User: The target is an antiterminator Q family protein from Cardiobacterium, and the binder is a nanobody.

Target sequence: MSDYLDIENLLLRYGRWVRSGDGRVGYPRCAAFAAAIPAVIPDDAVADMADSEGERVGRAMQALKSVNGEAHKALVVRFVYGVTDDTTAGRQFGMGSRGKVWRLRQQGYHWLSGYFCAAEIS

Starting nanobody: EVQLQASGGGLVQAGGSLRLSCAASGSTSDFMLTAWYRQSPGKERELVAKSLGRTTEYADSVKGRFTISNDAAKNTVDLQMNSLKPEDTAVYYCNADYAEYVGGRLVRQDVWGQGTQVTVSS

Computed backbone of the complex, before any changes:
């Protein structure tokens, strides 16, 4: 049975890990296209992620990108860029309606759950 | 890493047209902001047009005359330049601002192509 709470919390921790890195962070805020979109995920509300775990989640995210770029985009916008309002995410990042953003995110969760489950079995 | 190759420059009479192409190679990103800049002798490099997904913006001096577009078949970002004026004479550069995975972390990259000369004779 897939547990969305486990994957969602993992991605919150991953987003914090990405933002805590040196230098150039994540997707650049394109001032001309994306008005300042407030990040609403407080970093102090999620546990730290070790570098080895961050790298493992990053590999899973890269694999998702190669097979489902739209689902990958939906996860990055929410968990790395902190845009939790699906209407705003859909409009500002060209992902369509709030319902489509939600469905893409569920596809991402399902795929990642399978990815990590397969890694544990092998 | 994305590598950019700009082409299509040349000599044209005022009122003519040219089409510039910026070919991207290497790993590309869903969130690639692409842009065309130009630089005349003795002046600072200025933005001409930029594109993120389906959203575009233009410098006021080229609105209605220039069109930025994607060619998915060739993996290029093109700049169609119509009604050219001597003031458009410059070296034109393409630029990509995107995120890529480095060690599992999304990192912003800012890459420039070599310039292509556009000369508009009166």
């Amino acid at each position: 049975m897939s547990d969305y709470l486990d994957i969602e919390n993992l991605l919150l921790r991953y987003g914090r890990w990405v933002r805590s890195g040196d230098g150039r962070v994540g997707y650049p805020r394109c001032a001309a296209f994306a008005a300042a979109i407030p990040a609403v995920i407080p970093d102090d509300a999620v546990a730290d992620m070790a570098d080895s775990e961050g790298e493992r989640v990053g590999r899973a995210m890269q694999a998702l990108k190669s097979v489902n770029g739209e689902a990958h985009k939906a996860l990055v916008v929410r968990f790395v860029y902190g845009v939790t309002d699906d209407t705003t995410a859909g409009r500002q990042f060209g992902m369509g309606s709030r319902g489509k953003v939600w469905r893409l995110r569920q596809q991402g969760y399902h795929w990642l759950s399978g990815y990590f489950c397969a890694a544990e079995i092998s | 890493e994305v590598q950019l190759q700009a082409s299509g420059g040349g000599l044209v009479q005022a009122g003519g047209s040219l089409r510039l192409s910026c070919a991207a190679s290497g790993s590309t990103s869903d969130f690639m902001l692409t842009a065309w800049y130009r630089q005349s002798p003795g002046k600072e490099r200025e933005l001409v047009a930029k594109s993120l997904g389906r959203t575009t913006e233009y410098a006021d001096s080229v609105k209605g005359r220039f069109t930025i577009s994607n060619d998915a078949a060739k993996n290029t970002v093109d700049l169609q330049m119509n009604s050219l004026k001597p003031e458009d004479t410059a070296v034109y550069y393409c630029n990509a601002d995107y995120a890529e995975y480095v060690g599992g972390r999304l990192v912003r990259q800012d890459v420039w192509g070599q310039g292509t000369q556009v000369t508009v004779s009166s």

What does the site look like?

Model: It is mostly helical, with a loop carrying target Y27 and P28. Aromatic residues such as F33 and Y81 share the surface with charged ones such as R24 and K65. Numbering runs sequentially along each chain, without an antibody scheme. All structures and binding outcomes here are predictions from modelled interfaces, not measurements.

User: What does F31L+L52I+T55I do as a first step?

Model: Binder F31 in CDR1 rests against target K73 and V76, while L52 and T55 in CDR2 meet target F33. The mutations are predicted to be tolerated, with no real change, so the starting design stays. The pose shifts and I52 adds target Y27 and F93, but CDR3 loses target V18 and V76, so the changes may cancel.

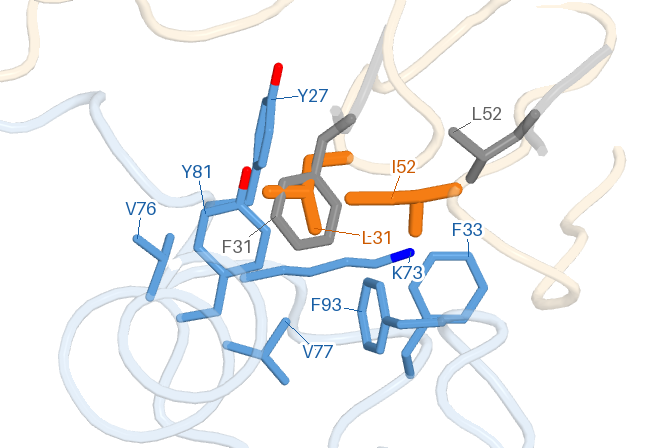
F31L and L52I near target Y27, F33, V76 and F93, with old side chains gray, new ones orange and target residues blue. In every panel, a dashed line is a polar contact in that particular model; some don't hold up in repeat predictions, and the text doesn't count them.

User: What about L33Y+Y101F+V107L?

Model: Binder L33 contacts target C30. In CDR3, V107 grazes target R24, and Y101 lies against target M61, Q62 and H72, hydrogen bonding to the histidine. Predicted affinity falls sharply, and no reliable pose emerges. Phenylalanine lacks tyrosine's hydroxyl, which may matter, but that mutation is not isolated.

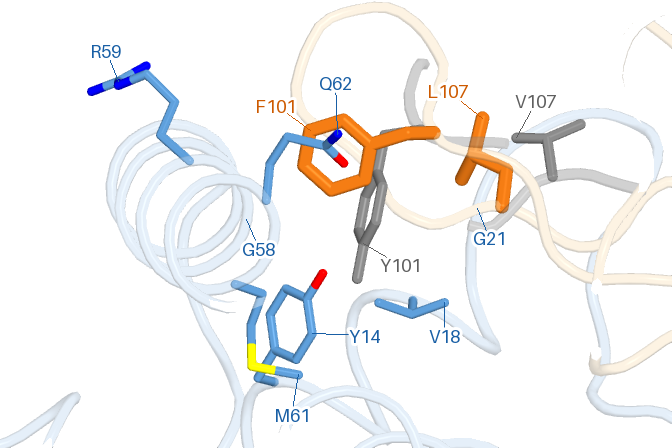
Y101F and V107L near target Y14, V18, M61 and Q62.

User: And F31W+Y101L+D110N?

Model: This replaces binder F31 beside target K73 and V76, Y101 at target H72, and D110, which brushes target R24. It is predicted to be very harmful. The pose is uncertain, though leucine can supply neither tyrosine's ring nor its side-chain hydrogen bond.

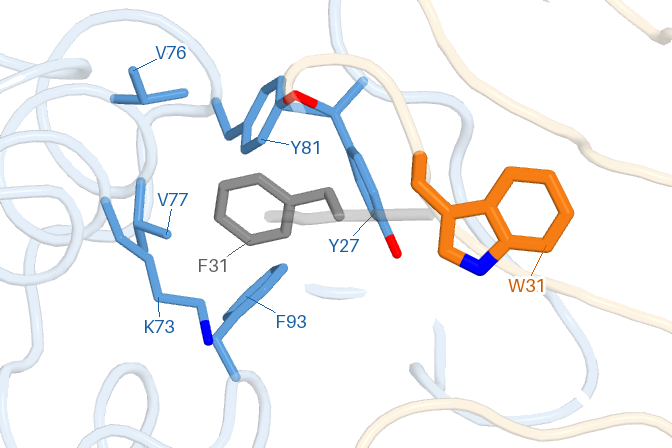
F31W laid onto the earlier design's pose, near target K73, V76 and Y81.

User: How does G103P+R108V fare?

Model: In CDR3, G103 skims target W17 and E55, while R108 leans on target P28 and the similarly charged R24. The result is a large predicted loss, without a dependable pose. Proline may strain the loop, or valine may be too short to replace arginine's contacts.

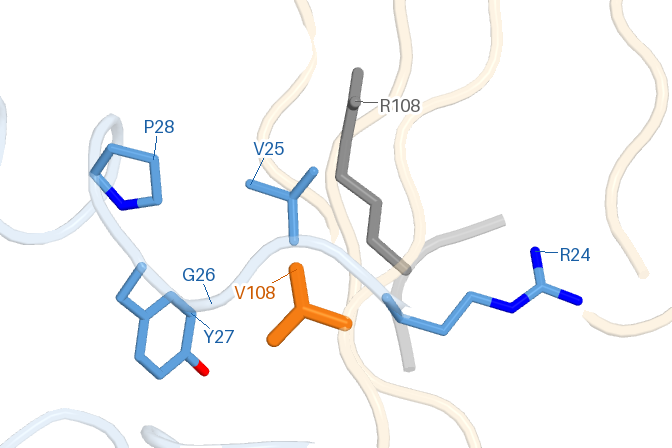
R108V beside the target stretch from R24 to P28.

User: What happens with D30E+T55R+Y101V?

Model: Binder D30 lightly touches target K65 and G69, T55 meets target F33, and Y101 bonds to target H72. The step is computed to be strongly unfavorable. No trustworthy pose explains it, although removing Y101 is again a suspect.

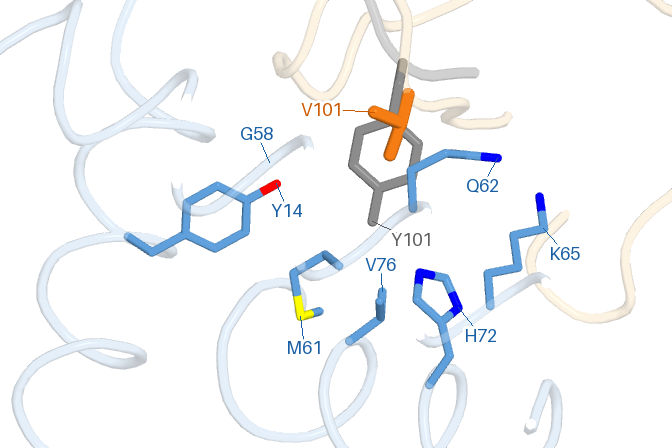
Y101V among target M61, Q62 and H72.

User: What about T55S+A99E+D110P?

Model: Binder T55 sits on target F33, while CDR3 residues A99 and D110 only just reach target Y81 and R24, respectively. This is predicted to be helpful and becomes the best design so far. In a shifted pose, S55 hydrogen bonds to target Q92, E99 to target Y81, and binder D30 forms a salt bridge with target K65. These polar links plausibly contribute, while P110, lacking a steady contact, might shape the loop.

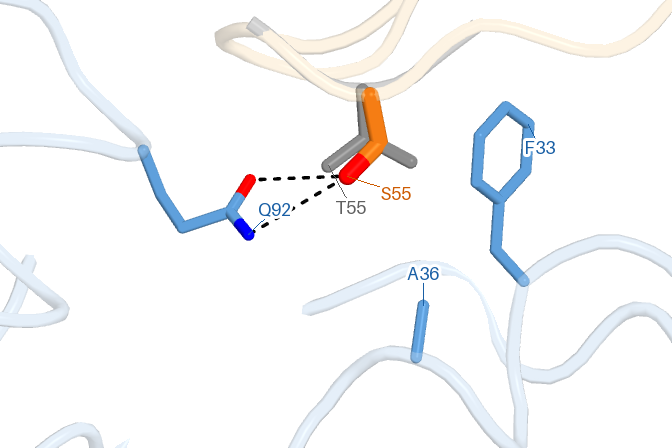
T55S near target F33, A36 and Q92, with the old binder laid onto the new pose.

User: From there, what does R54Q+G104Y do?

Model: Binder R54 contacts target R91 and pairs backbones with Q92, and the backbone of G104 hydrogen bonds to target Y14. Predicted affinity falls. Q54 keeps only faint contact, and Y104 meets target E55, G58 and R59 without the Y14 bond. The added bulk apparently does not repay the lost hydrogen bonds.

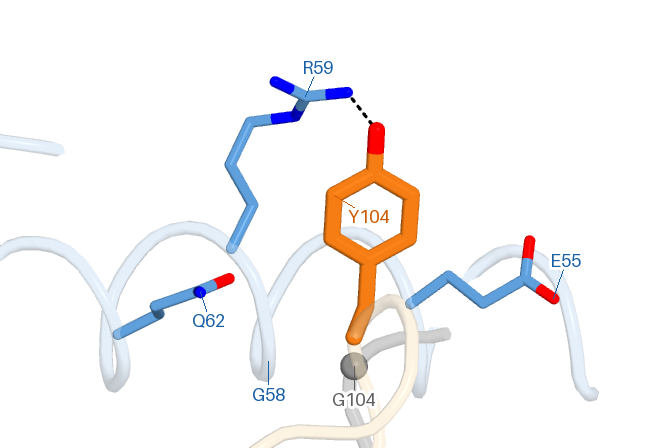
G104Y near target E55, G58 and R59.

User: And L52T+S55A+G104D?

Model: Binder L52 now covers target Y27, P28 and F33, while S55 and G104 bond to target Q92 and Y14. The combination is predicted to be severely damaging, and its placement is unresolved. Less hydrophobic surface, a missing hydroxyl or crowding at 104 could each contribute.

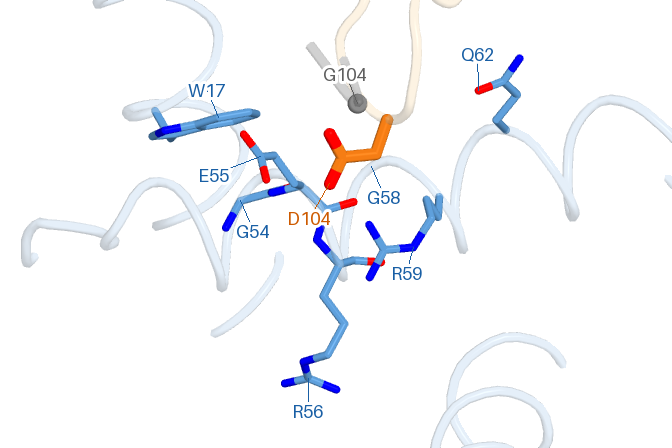
G104D laid onto the earlier design's pose, near target W17, E55 and R59.

User: How about T28I+M32V+V107T?

Model: In CDR1, T28 has no lasting contact and M32 lies against target Y27, P28 and Y81. Binder V107 grazes target G23 and V25. There is a predicted gain, making this the best design so far. V32 retains only Y81, and the other two still touch little or nothing. The benefit may be indirect, since binder E99 gains a hydrogen bond to target Y27, and binder L52 and L106 reach target F93 and V80.

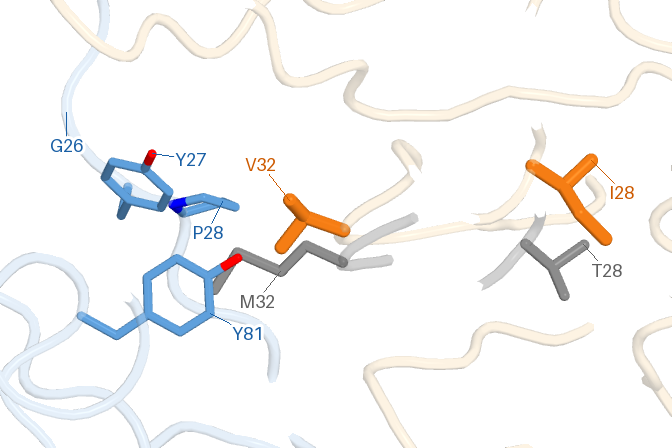
M32V and T28I with target Y27, P28 and Y81.

User: What does S51K+Y101T do to that design?

Model: Binder S51 brushes target F33, and Y101 still spans target M61, Q62 and H72. Predicted affinity falls steeply. K51 remains peripheral, while T101 hydrogen bonds to Q62 but loses M61 and H72. Threonine seems too small to fill the tyrosine's place.

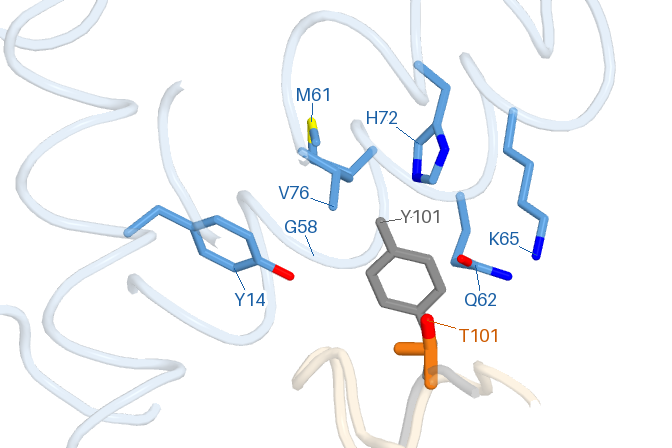
Y101T among target M61, Q62 and H72.

User: And L52F+S55T?

Model: Binder L52 touches target F33, I37 and F93, and S55 touches F33 while bonding to target Q92. The pair is predicted to be advantageous and gives the new best design so far. F52 nestles among target Y27, P28, F33, Y81 and F93, with a backbone hydrogen bond to Q92. T55 keeps its own Q92 bond, and binder D97 gains a salt bridge with target R24. A ring probably suits this aromatic cluster, though the two mutations cannot be separated.

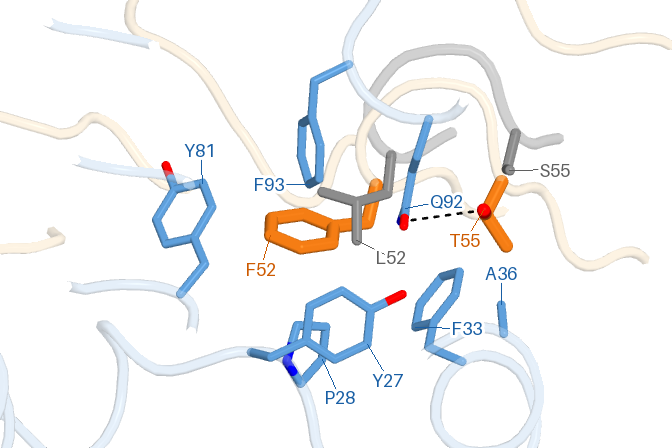
L52F and S55T with target Y27, F33, Y81, Q92 and F93.

User: What about V32T+G104D?

Model: Binder V32 now skims target Y81, and G104 bonds to target Y14. The step is computed to be highly unfavorable. D104 forms a salt bridge with target R59, but the Y14 bond disappears, as do the bridges to target K65 and R24. T32 holds no steady contact. One new charge pair seems to cost established ones.

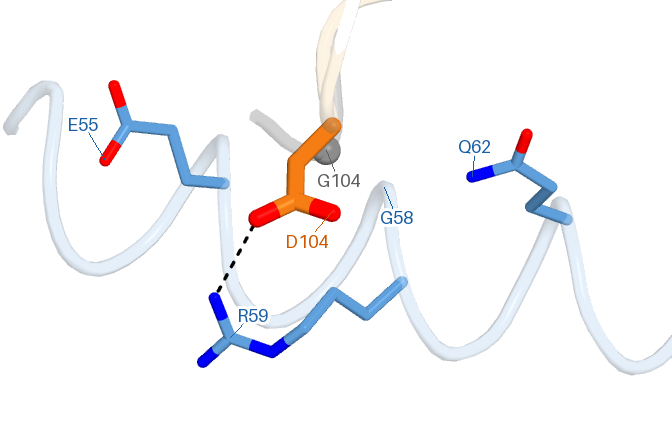
G104D near target E55, R59 and Q62.

User: How does T55S+G104S fare?

Model: Binder T55 contacts target F33 and Q92, and G104 has its bond to target Y14. A large predicted loss follows. Both positions keep their hydrogen bonds, but S104 presses against target E55 and G58, the pose shifts, and binder F52 loses target Y27 and P28. Serine at 55 featured in an earlier predicted gain, so I suspect even a small side chain at 104 displaces the binder.

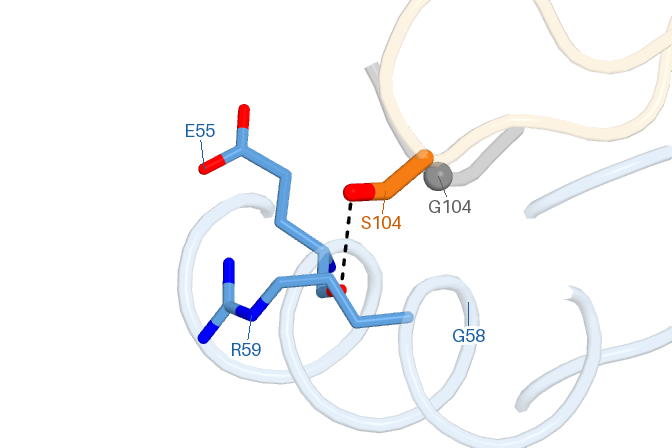
G104S beside target E55, G58 and R59.

User: And L33Y+S51D?

Model: Binder L33 rests on target P28, and S51 grazes target F33. This is predicted to be very harmful. Neither replacement holds a contact, binder K50 loses F33, and F52 loses target Y27 and P28. Added bulk or charge may disturb the neighboring packing.

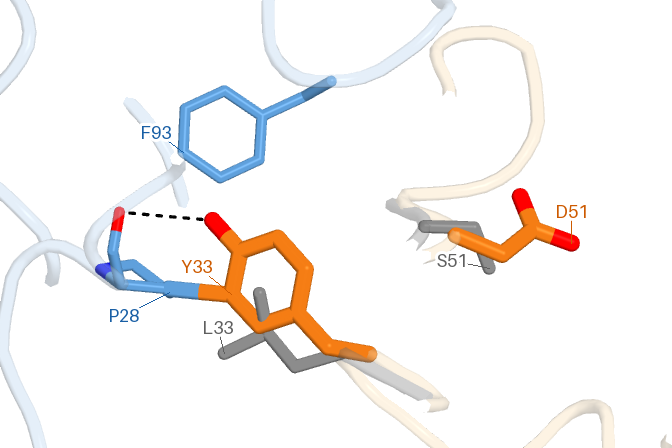
L33Y and S51D with target P28 and F93, the old binder laid onto the new pose.

User: What does E99Y+P110D do?

Model: Binder E99 hydrogen bonds to target Y81, and P110 now lies against target R24. Predicted affinity falls markedly. Y99 reaches target V18, D22, V80 and Y81, and D110 pairs with target R29. However, the pose shifts and binder L33, K50 and F52 each lose contact with part of the target, which may outweigh those additions.

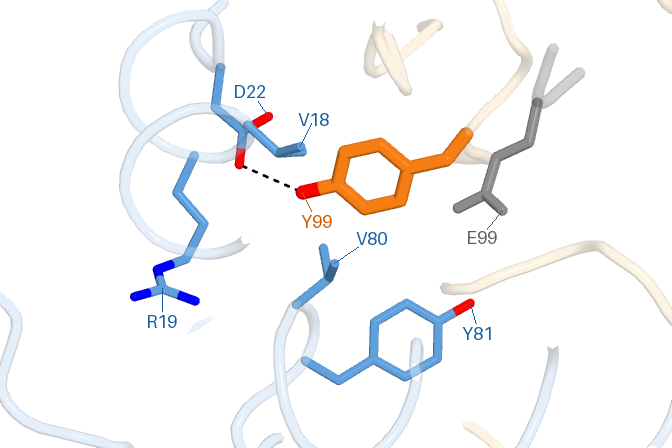
E99Y near target V18, D22, V80 and Y81.

User: Which design is best overall?

Model: The one carrying T28I+M32V+L52F+A99E+V107T+D110P, with position 55 back at threonine. It has a confidently modelled interface and a large predicted gain over the start.

Its sequence: EVQLQASGGGLVQAGGSLRLSCAASGSISDFVLTAWYRQSPGKERELVAKSFGRTTEYADSVKGRFTISNDAAKNTVDLQMNSLKPEDTAVYYCNADYEEYVGGRLTRQPVWGQGTQVTVSS

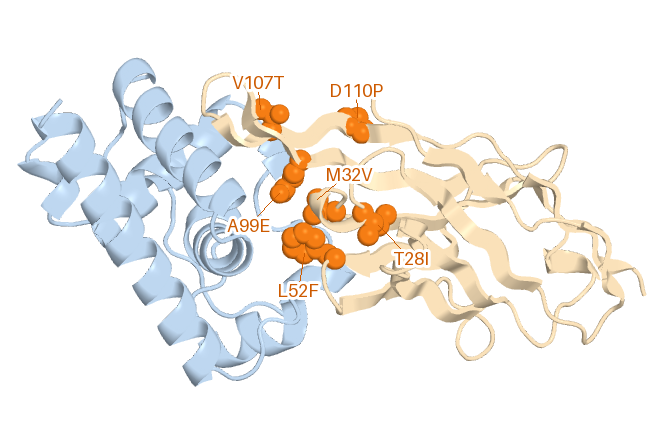
The final complex, with the target pale blue, the binder pale orange and side chains that differ from the start as orange spheres.

User: What does this target want from a binder?

Model: The predictions favor an aromatic ring at binder 52 among target Y27, F33, Y81 and F93, a small hydroxyl side chain at 55 for target Q92, and leucine at 33 against target P28. In CDR3, they favor glutamate at 99 for target Y81, tyrosine at 101 for target H72, glycine at 104 by target Y14, and arginines at 105 and 108 that bond to the target backbone. Acidic binder residues at 30 and 97 complement target K65 and R24.

Because mutations came in groups, these preferences are inferences. Still, every step replacing binder L33, Y101 or G104 brings a predicted loss, so the predictions favor keeping them and avoiding new contacts that pull CDR2 away from the aromatic cluster.